# Minibinder replacements against a Streptomycetaceae fibronectin type III-like protein

The target is a fibronectin type III-like domain-containing protein from Streptomycetaceae.

Target sequence, possibly a single domain: MNGREEYSEGIRVGYRWYDAEDVRPLFPFGHGLSYTTFAYAGLRLRRRGSGLEAVFTVRNTGRRAGAEVAQVYVGPSPELPLDQAERALAGFRRVHLRPGEARQVTVRVAARTLSSWDTERQGWVLGTGRRTVEVGSSSRHPRLRGRIEVRHGA

Starting minibinder: HPYTEDELKREFARLREEVKSLSLSQALRLLERAMAHFAGNVSPDDEDEVQERLQEMQDLIQQIHQSRRQ

Computed backbone of the complex, before any changes:
């Protein structure tokens, strides 16, 4: 059988989408490796209508150039009676930094990202109230944390 | 090399089907791993498209999960 040939176009993305812990193995090894270290600082949060904006700084603290994918997650709305993820992906920004370089990063989070699906109403409901925003290199290792009141915009 | 637009479409179509058979926690973990992978493997010009497709997945995950609460 030529199953390998049938998947030649897919080889660059890998054949497995999970790991052994919770899901089948995901993407091929490689991208998540960095030969340098990064520090995060200066998280500021602002409302943008019904959405928000996260601004922070990423610095390469090591001796080699490298790329970092800064990730932003939002916690649940305390005002919605719906099941909500403990951490919802709100955005990301990839930066490539030389040794010692720092860069200010801005991630805008839309109102839809802050909303939850209500099956009874067949629509999205904005998750108002005080919400936690976490910034880091993964959902499991937050580097910065802040809180912001989400409200309906004008 | 970076993903083409057609490759992104195909991969996200597969991911959207995959999440239909996963628990909420498994689906959210798959979403996070997809984000980490595509963020490193697309051109900077396509980051906004990746973010939109990830949002579509997250929306689907929420719709499926809320429907299961019957």
């Amino acid at each position: 059988m030529n199953g390998r040939e049938e998947y030649s176009e897919g080889i660059r993305v890998g054949y497995r989408w999970y790991d052994a812990e919770d899901v089948r193995p995901l993407f091929p090894f490689g991208h998540g490796l960095s030969y340098t270290t990064f520090a995060y600082a200066g998280l500021r949060l602002r409302r943008r209508g019904s959405g928000l904006e996260a601004v922070f700084t990423v610095r390469n603290t090591g001796r080699r150039a490298g790329a970092e994918v800064a990730q932003v997650y939002v916690g649940p709305s305390p005002e919605l009676p719906l099941d909500q993820a403990e951490r919802a992906l709100a955005g990301f920004r990839r930066v490539h930094l030389r040794p010692g370089e720092a860069r200010q990063v801005t991630v805008r989070v839309a109102a839809r990202t802050l909303s939850s699906w209500d099956t009874e109403r067949q629509g999205w409901v904005l998750g108002t109230g005080r919400r936690t925003v976490e910034v880091g290199s993964s959902s499991r290792h937050p580097r910065l944390r802040g809180r912001i009141e989400v409200r309906h915009g004008a | 090399h970076p993903y083409t637009e057609d490759e992104l479409k195909r991969e996200f179509a597969r991911l959207r089907e995959e999440v239909k058979s996963l628990s909420l926690s498994q689906a959210l973990r798959l979403l996070e791993r997809a984000m980490a992978h595509f963020a490193g493997n697309v051109s900077p010009d396509d980051e906004d498209e990746v973010q939109e497709r990830l949002q579509e997945m997250q929306d689907l995950i929420q719709q499926i999960h809320q429907s299961r609460r019957q």

No binding was measured; all structures and outcomes here are computed predictions.

## M35A

With the starting design as the baseline, the first candidate, M35A, is expected to be a weaker binder. M35 reaches from the binder's second helix to target Q71, L89 and F92, whereas alanine touches only F92. The binder shifts, and its E47 and L54 lose contacts too. The long, flexible methionine probably fills space that a methyl group cannot.

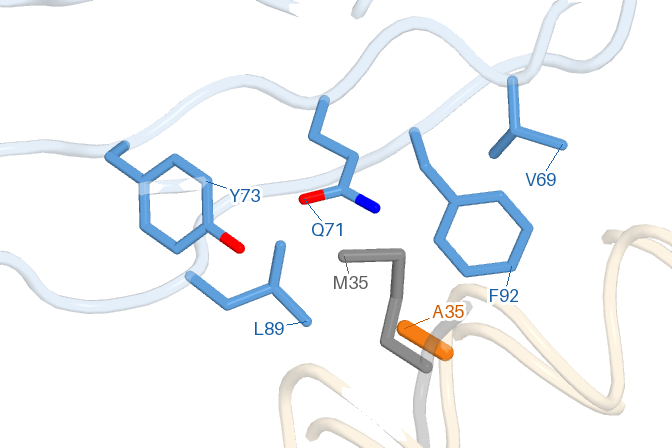
M35A near target Q71, L89 and F92, with the old side chain in gray, the new one in orange and target residues in blue. In every panel, a dashed line is a polar contact in that particular model; only those that persist from model to model count as bonds in the text.

## Y3T, R29K, A39D and Q58F

Combining Y3T, R29K, A39D and Q58F makes predicted affinity far lower, and the binder cannot be placed reliably. In the baseline, binder Q58 lies against target A88 and L89 and hydrogen-bonds to the L89 backbone, which a phenylalanine side chain cannot do. A39D also puts a charge where alanine meets the nonpolar target residues V69 and F92. Either could be costly, but neither is tested alone.

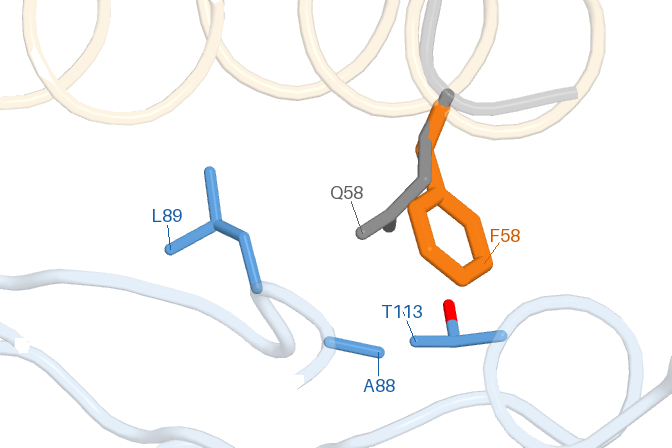
Q58F overlaid on the baseline pose, beside target A88, L89 and T113.

## R29L, R33F, V42L and R69K

The candidate with R29L, R33F, V42L and R69K comes out about level with the baseline. R29L removes a positive charge near target R140 and adds contact with target Y15. R33F trades a salt bridge to target D19 for a largely aromatic patch that includes Y15, Y18 and F29. Binder L42 reaches target F92, and K69 preserves the salt bridge to target D83. The pose moves and binder H37 leaves target F27, so gains and losses may cancel. None of the replacements is kept.

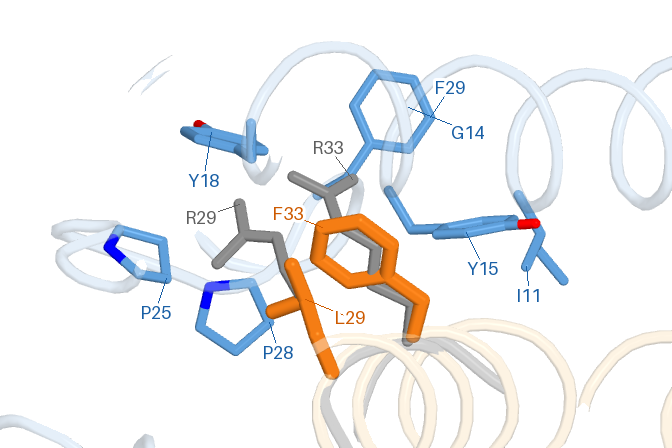
R33F and R29L near target Y15, Y18 and F29, with the old binder overlaid on the new pose.

## E7L, Q26R, N41T and Q58D

Together, E7L, Q26R, N41T and Q58D are strongly disfavored by the calculation, which finds no dependable binding arrangement. The first three positions have little or no target contact in the baseline, so suspicion falls on Q58D, without proof. Aspartate is shorter than glutamine and lacks its hydrogen-bond donor, making it a doubtful partner for the backbone of target L89.

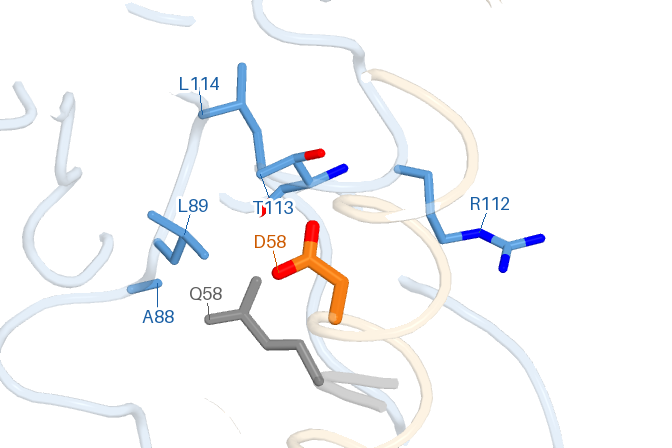
Q58D superimposed on the baseline pose, with target A88, L89, R112 and T113.

## L54D

With L54D alone, the modelled interaction gets much weaker and the binder's position becomes uncertain. L54, in the binder's third helix, normally rests against target L89 and F92. A carboxylate between those hydrophobic side chains would shed water without gaining a charged partner, a likely reason for the loss.

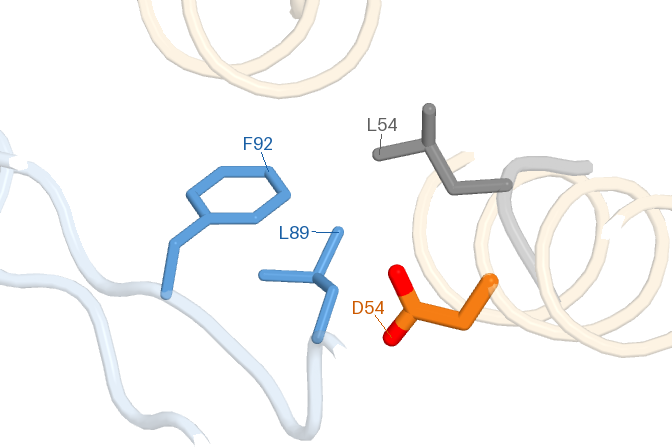
L54D placed on the baseline pose next to target L89 and F92.

## Q26E

Q26E leaves predicted affinity about the same. The original glutamine, in the second helix, has no lasting target contact. Glutamate touches target Y18, and binder E47 gains a hydrogen bond to the backbone of target R94. These additions bring no clear benefit, and the baseline stays.

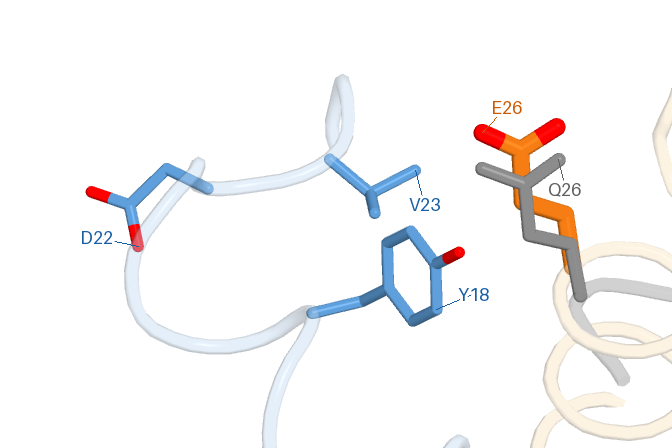
Q26E alongside target Y18, D22 and V23.

## R33K

The calculation has no real preference for or against R33K. Lysine keeps the positive charge but gives up the salt bridge to target D19 and settles against target F27. Binder E47 also loses its salt bridge to target R93. Neither ion pair therefore appears essential.

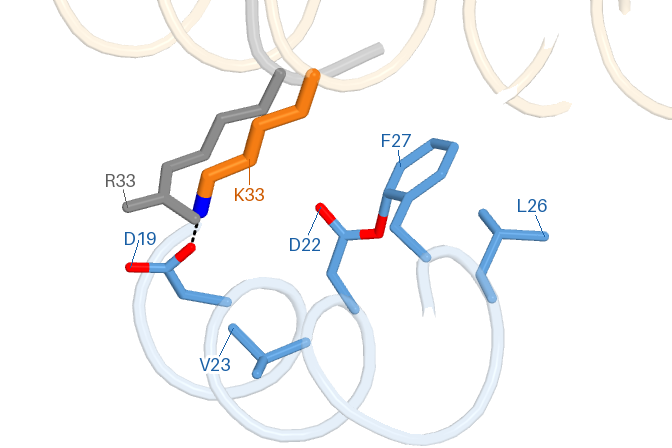
R33K with target D19, L26 and F27.

## L31V

The L31V candidate is expected to bind about as well as the baseline. Leucine in the second helix leans on target L89, while the shorter valine only grazes it. The binder shifts, and its L54 also parts from target L89. Position 31 seems able to accept a smaller aliphatic side chain.

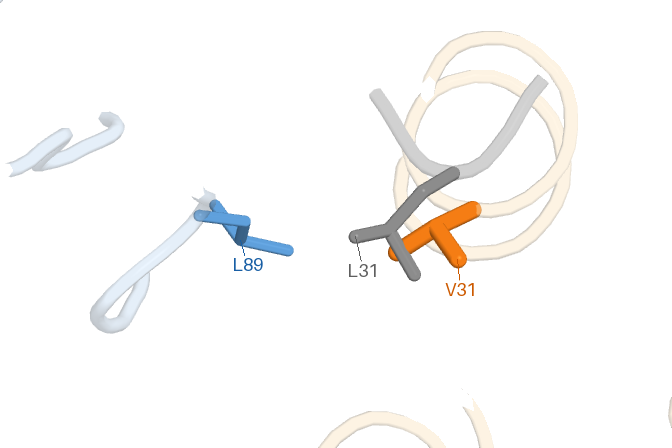
L31V opposite target L89.

## E47D

E47D comes out behind in the prediction. This third-helix residue still touches target F92, but its salt bridge moves from target R93 to R94. The binder repositions, with its H37 leaving target F27 for W17. Since the charge is unchanged, the extra reach of glutamate may be what suits this site.

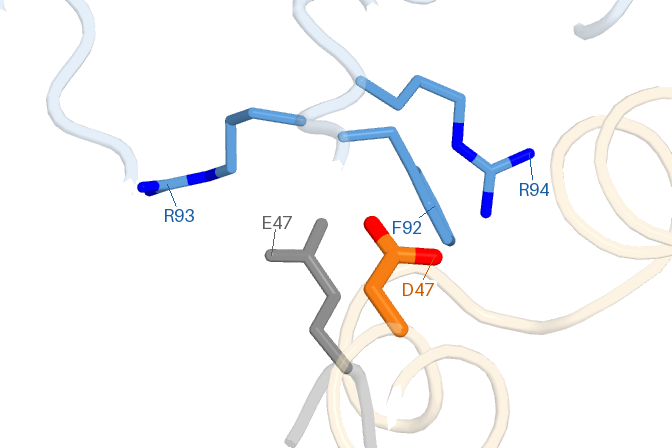
E47D beside target F92, R93 and R94.

## H1W

Predicted affinity hardly changes with H1W. Neither residue makes a persistent target contact from the binder's N-terminus, although the pose shifts and binder R33 picks up target W17. A large aromatic ring presumably offers little without a surface to rest on.

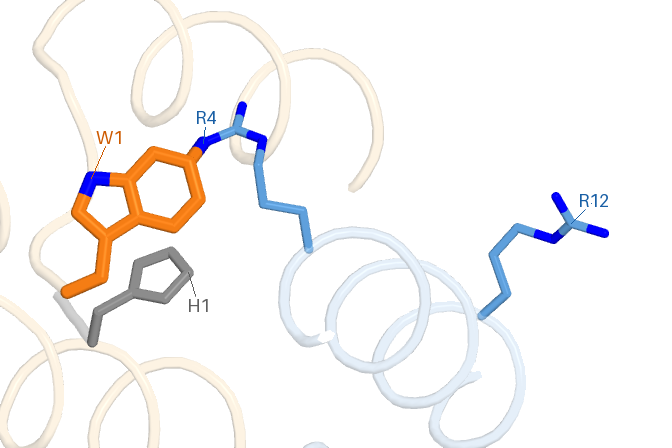
H1W shown with target R4 and R12.

## T4I, E11K, Q26R and Q58M

A candidate carrying T4I, E11K, Q26R and Q58M is expected to be a much weaker binder, and no trustworthy complex emerges. Of these binder positions, only Q58 steadily contacts the target in the baseline. Methionine is similar in size but cannot reproduce the amide's hydrogen bond to the backbone of target L89. Phenylalanine, aspartate and methionine at 58 all accompany large losses, which suggests that the bond matters, although each comes with other replacements.

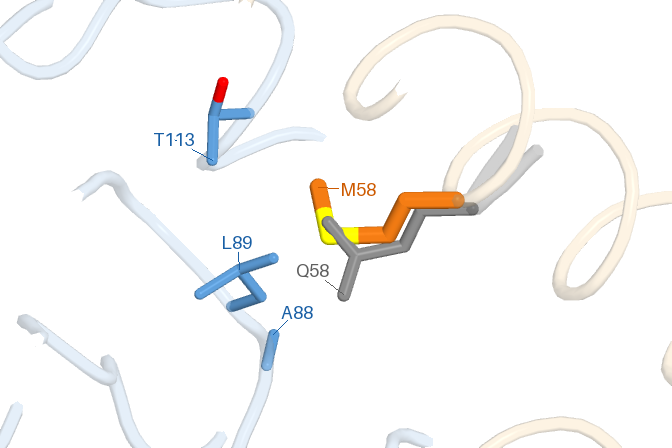
Q58M overlaid on the baseline pose near target A88, L89 and T113.

## A34V

The modelled interaction gets weaker with A34V. Alanine in the second helix sits against target F27, yet the larger valine holds no stable contact. Binder H37 also loses F27 as the pose changes. The branched side chain may be too bulky to let the helix approach that ring.

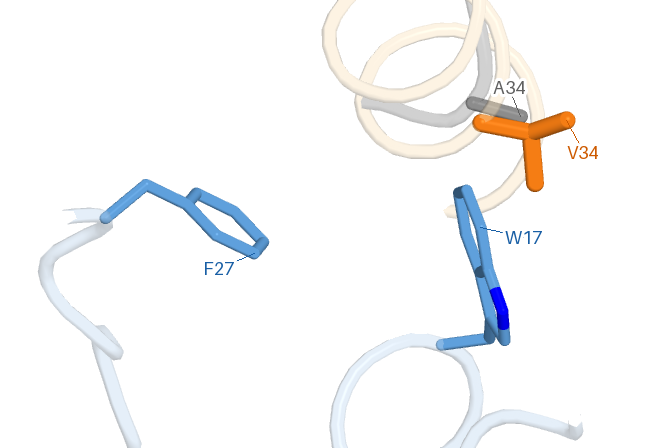
A34V with target W17 and F27.

## Q66M

Q66M roughly ties with the baseline in the prediction. Glutamine, in the binder's C-terminal loop, hydrogen-bonds to the backbone of target D83 and touches target W117. Methionine simply lies against D83, and binder H65 loses its own hydrogen bond to that residue. These polar contacts appear dispensable, or are offset in the shifted pose.

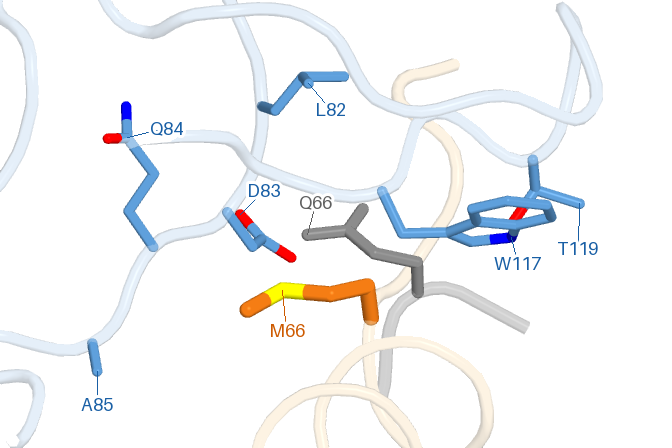
Q66M among target L82, D83 and W117.

## L31Y

Predicted affinity is far lower for L31Y, and the binder has no well-defined placement. The original leucine contacts target L89. Given that valine is tolerated here, losing that contact is an unlikely explanation. More plausibly, tyrosine's rigid ring and hydroxyl do not fit the available space.

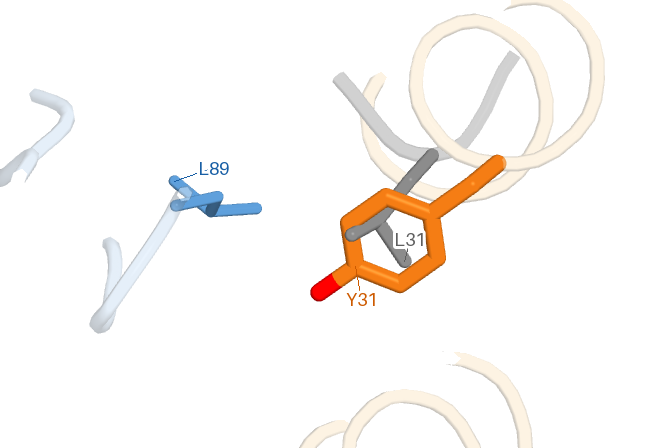
L31Y superimposed on the baseline pose beside target L89.

## H37Y

H37Y is disfavored by the calculation. Histidine in the second helix lies against target F27, whereas tyrosine only brushes target L26. Farther away, binder Q58 loses its packing against target L89. As with A34V, a larger side chain seems to disturb the fit around target F27.

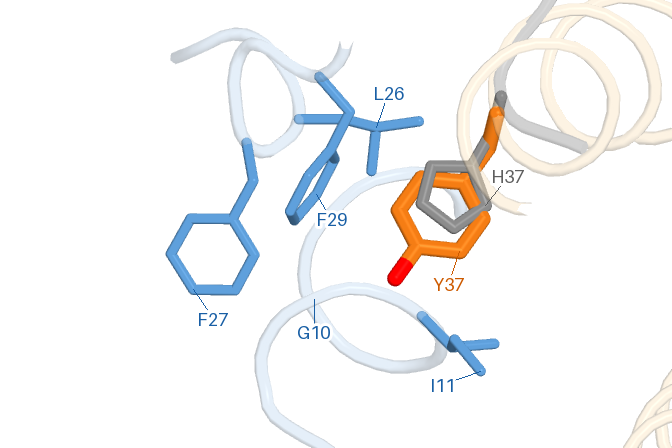
H37Y near target L26, F27 and F29.

## G40M

The G40M candidate is expected to be a stronger binder and becomes the baseline. Glycine, near the end of the second helix, offers only a backbone hydrogen bond to target R94. Methionine keeps that bond and adds side-chain contact with target G32, A67, V69 and R94. In the adjusted pose, binder A39 and E47 also hydrogen-bond to R94. The gain probably comes from covering an unused, partly nonpolar surface while preserving the backbone interaction.

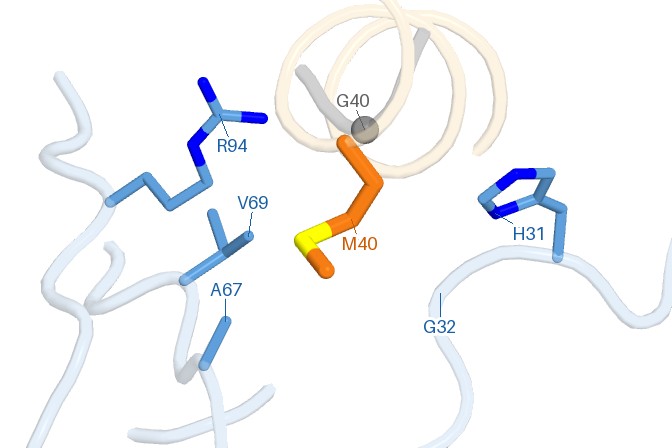
G40M with target G32, A67, V69 and R94.

## E11L, L22I, Q55M and Q66K

Adding E11L, L22I, Q55M and Q66K puts the candidate far behind the G40M baseline in the prediction. Binder positions 11 and 22 have little or no target contact. Q55M exchanges a hydrogen bond to target T113 for packing against target L89 and A90, while Q66K moves its hydrogen bond from the backbone of target D83 to that of W117. The binder shifts, losing the packing of its M40 against target R94 and the salt bridge from its E47 to target R93. These contacts do not clearly explain so large a drop, and the set is discarded.

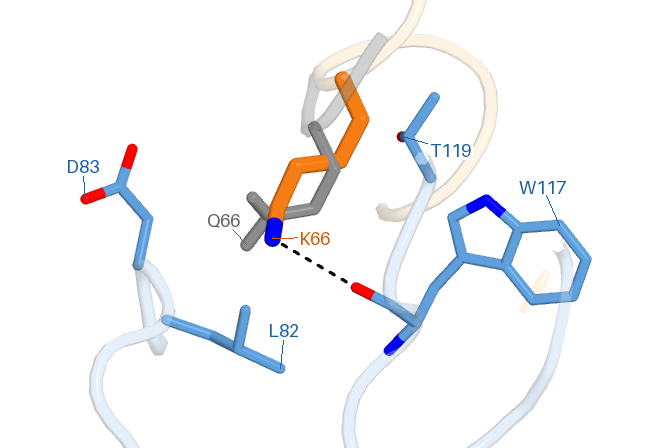
Q66K beside target L82, D83, W117 and T119.

## S23T, A36V, L54H and Q66T

With S23T, A36V, L54H and Q66T, predicted affinity is higher than for the G40M baseline, and all four are kept. Binder position 23 remains out of contact. V36 reaches target V69 and Q71, where alanine had no steady partner. H54 retains leucine's contact with target F92, adds L89 and A90, and hydrogen-bonds to the L89 backbone. Unlike aspartate, histidine can stay neutral while both packing and donating a hydrogen bond. T66 leaves target D83 and W117 for L82.

As the pose shifts, binder L31 and M35 lose target L89, while binder E32 gains it and hydrogen-bonds to target Y73. A36V and L54H are plausible contributors, but no replacement can be credited separately.

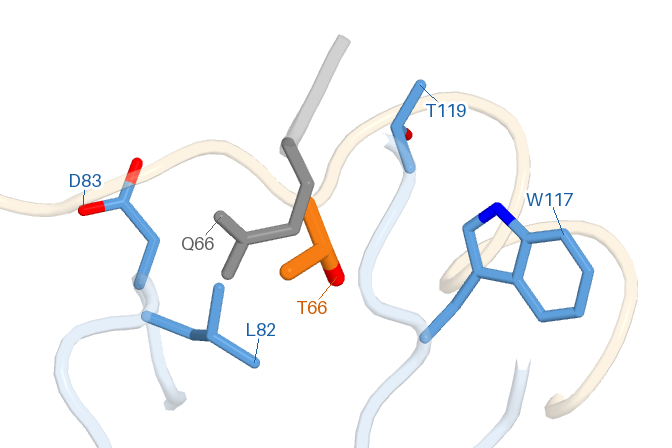
Q66T beside target L82, D83, W117 and T119.

## The resulting design

The best design overall carries S23T, A36V, G40M, L54H and Q66T, and its predicted affinity is far higher than that of the starting minibinder.

Final sequence: HPYTEDELKREFARLREEVKSLTLSQALRLLERAMVHFAMNVSPDDEDEVQERHQEMQDLIQQIHTSRRQ

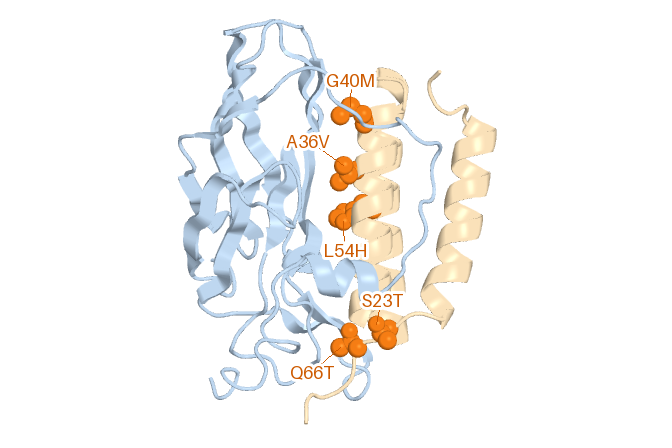
The final complex, with the target in pale blue, the binder in pale orange and side chains that differ from the start as orange spheres.

## What the target wants from a binder

The predictions favor a binder whose second and third helices cover target V69, L89 and F92 with mostly uncharged side chains. Methionine is preferred over alanine at binder position 35 and over glycine at 40, the only replacement favored on its own. Valine at 36 and histidine at 54 suit this surface as part of a combination. Beside target F27, the calculation prefers binder A34 and H37 to the larger residues tried.

Polar contacts surround this core. Glutamate is favored over aspartate at binder position 47, near target R93 and R94. Glutamines at binder positions 55 and 58 look worth keeping, although that evidence comes from combined replacements and Q58 is not among the final design's contacts. Binder positions 1, 26, 33 and 66 each tolerate a single replacement with little predicted effect.

The predictions argue against aspartate at binder position 54, tyrosine at 31 and, less certainly, a negative charge at 39. They favor added bulk where it can reach open target surface, as at 40, and disfavor it where the fit already appears close.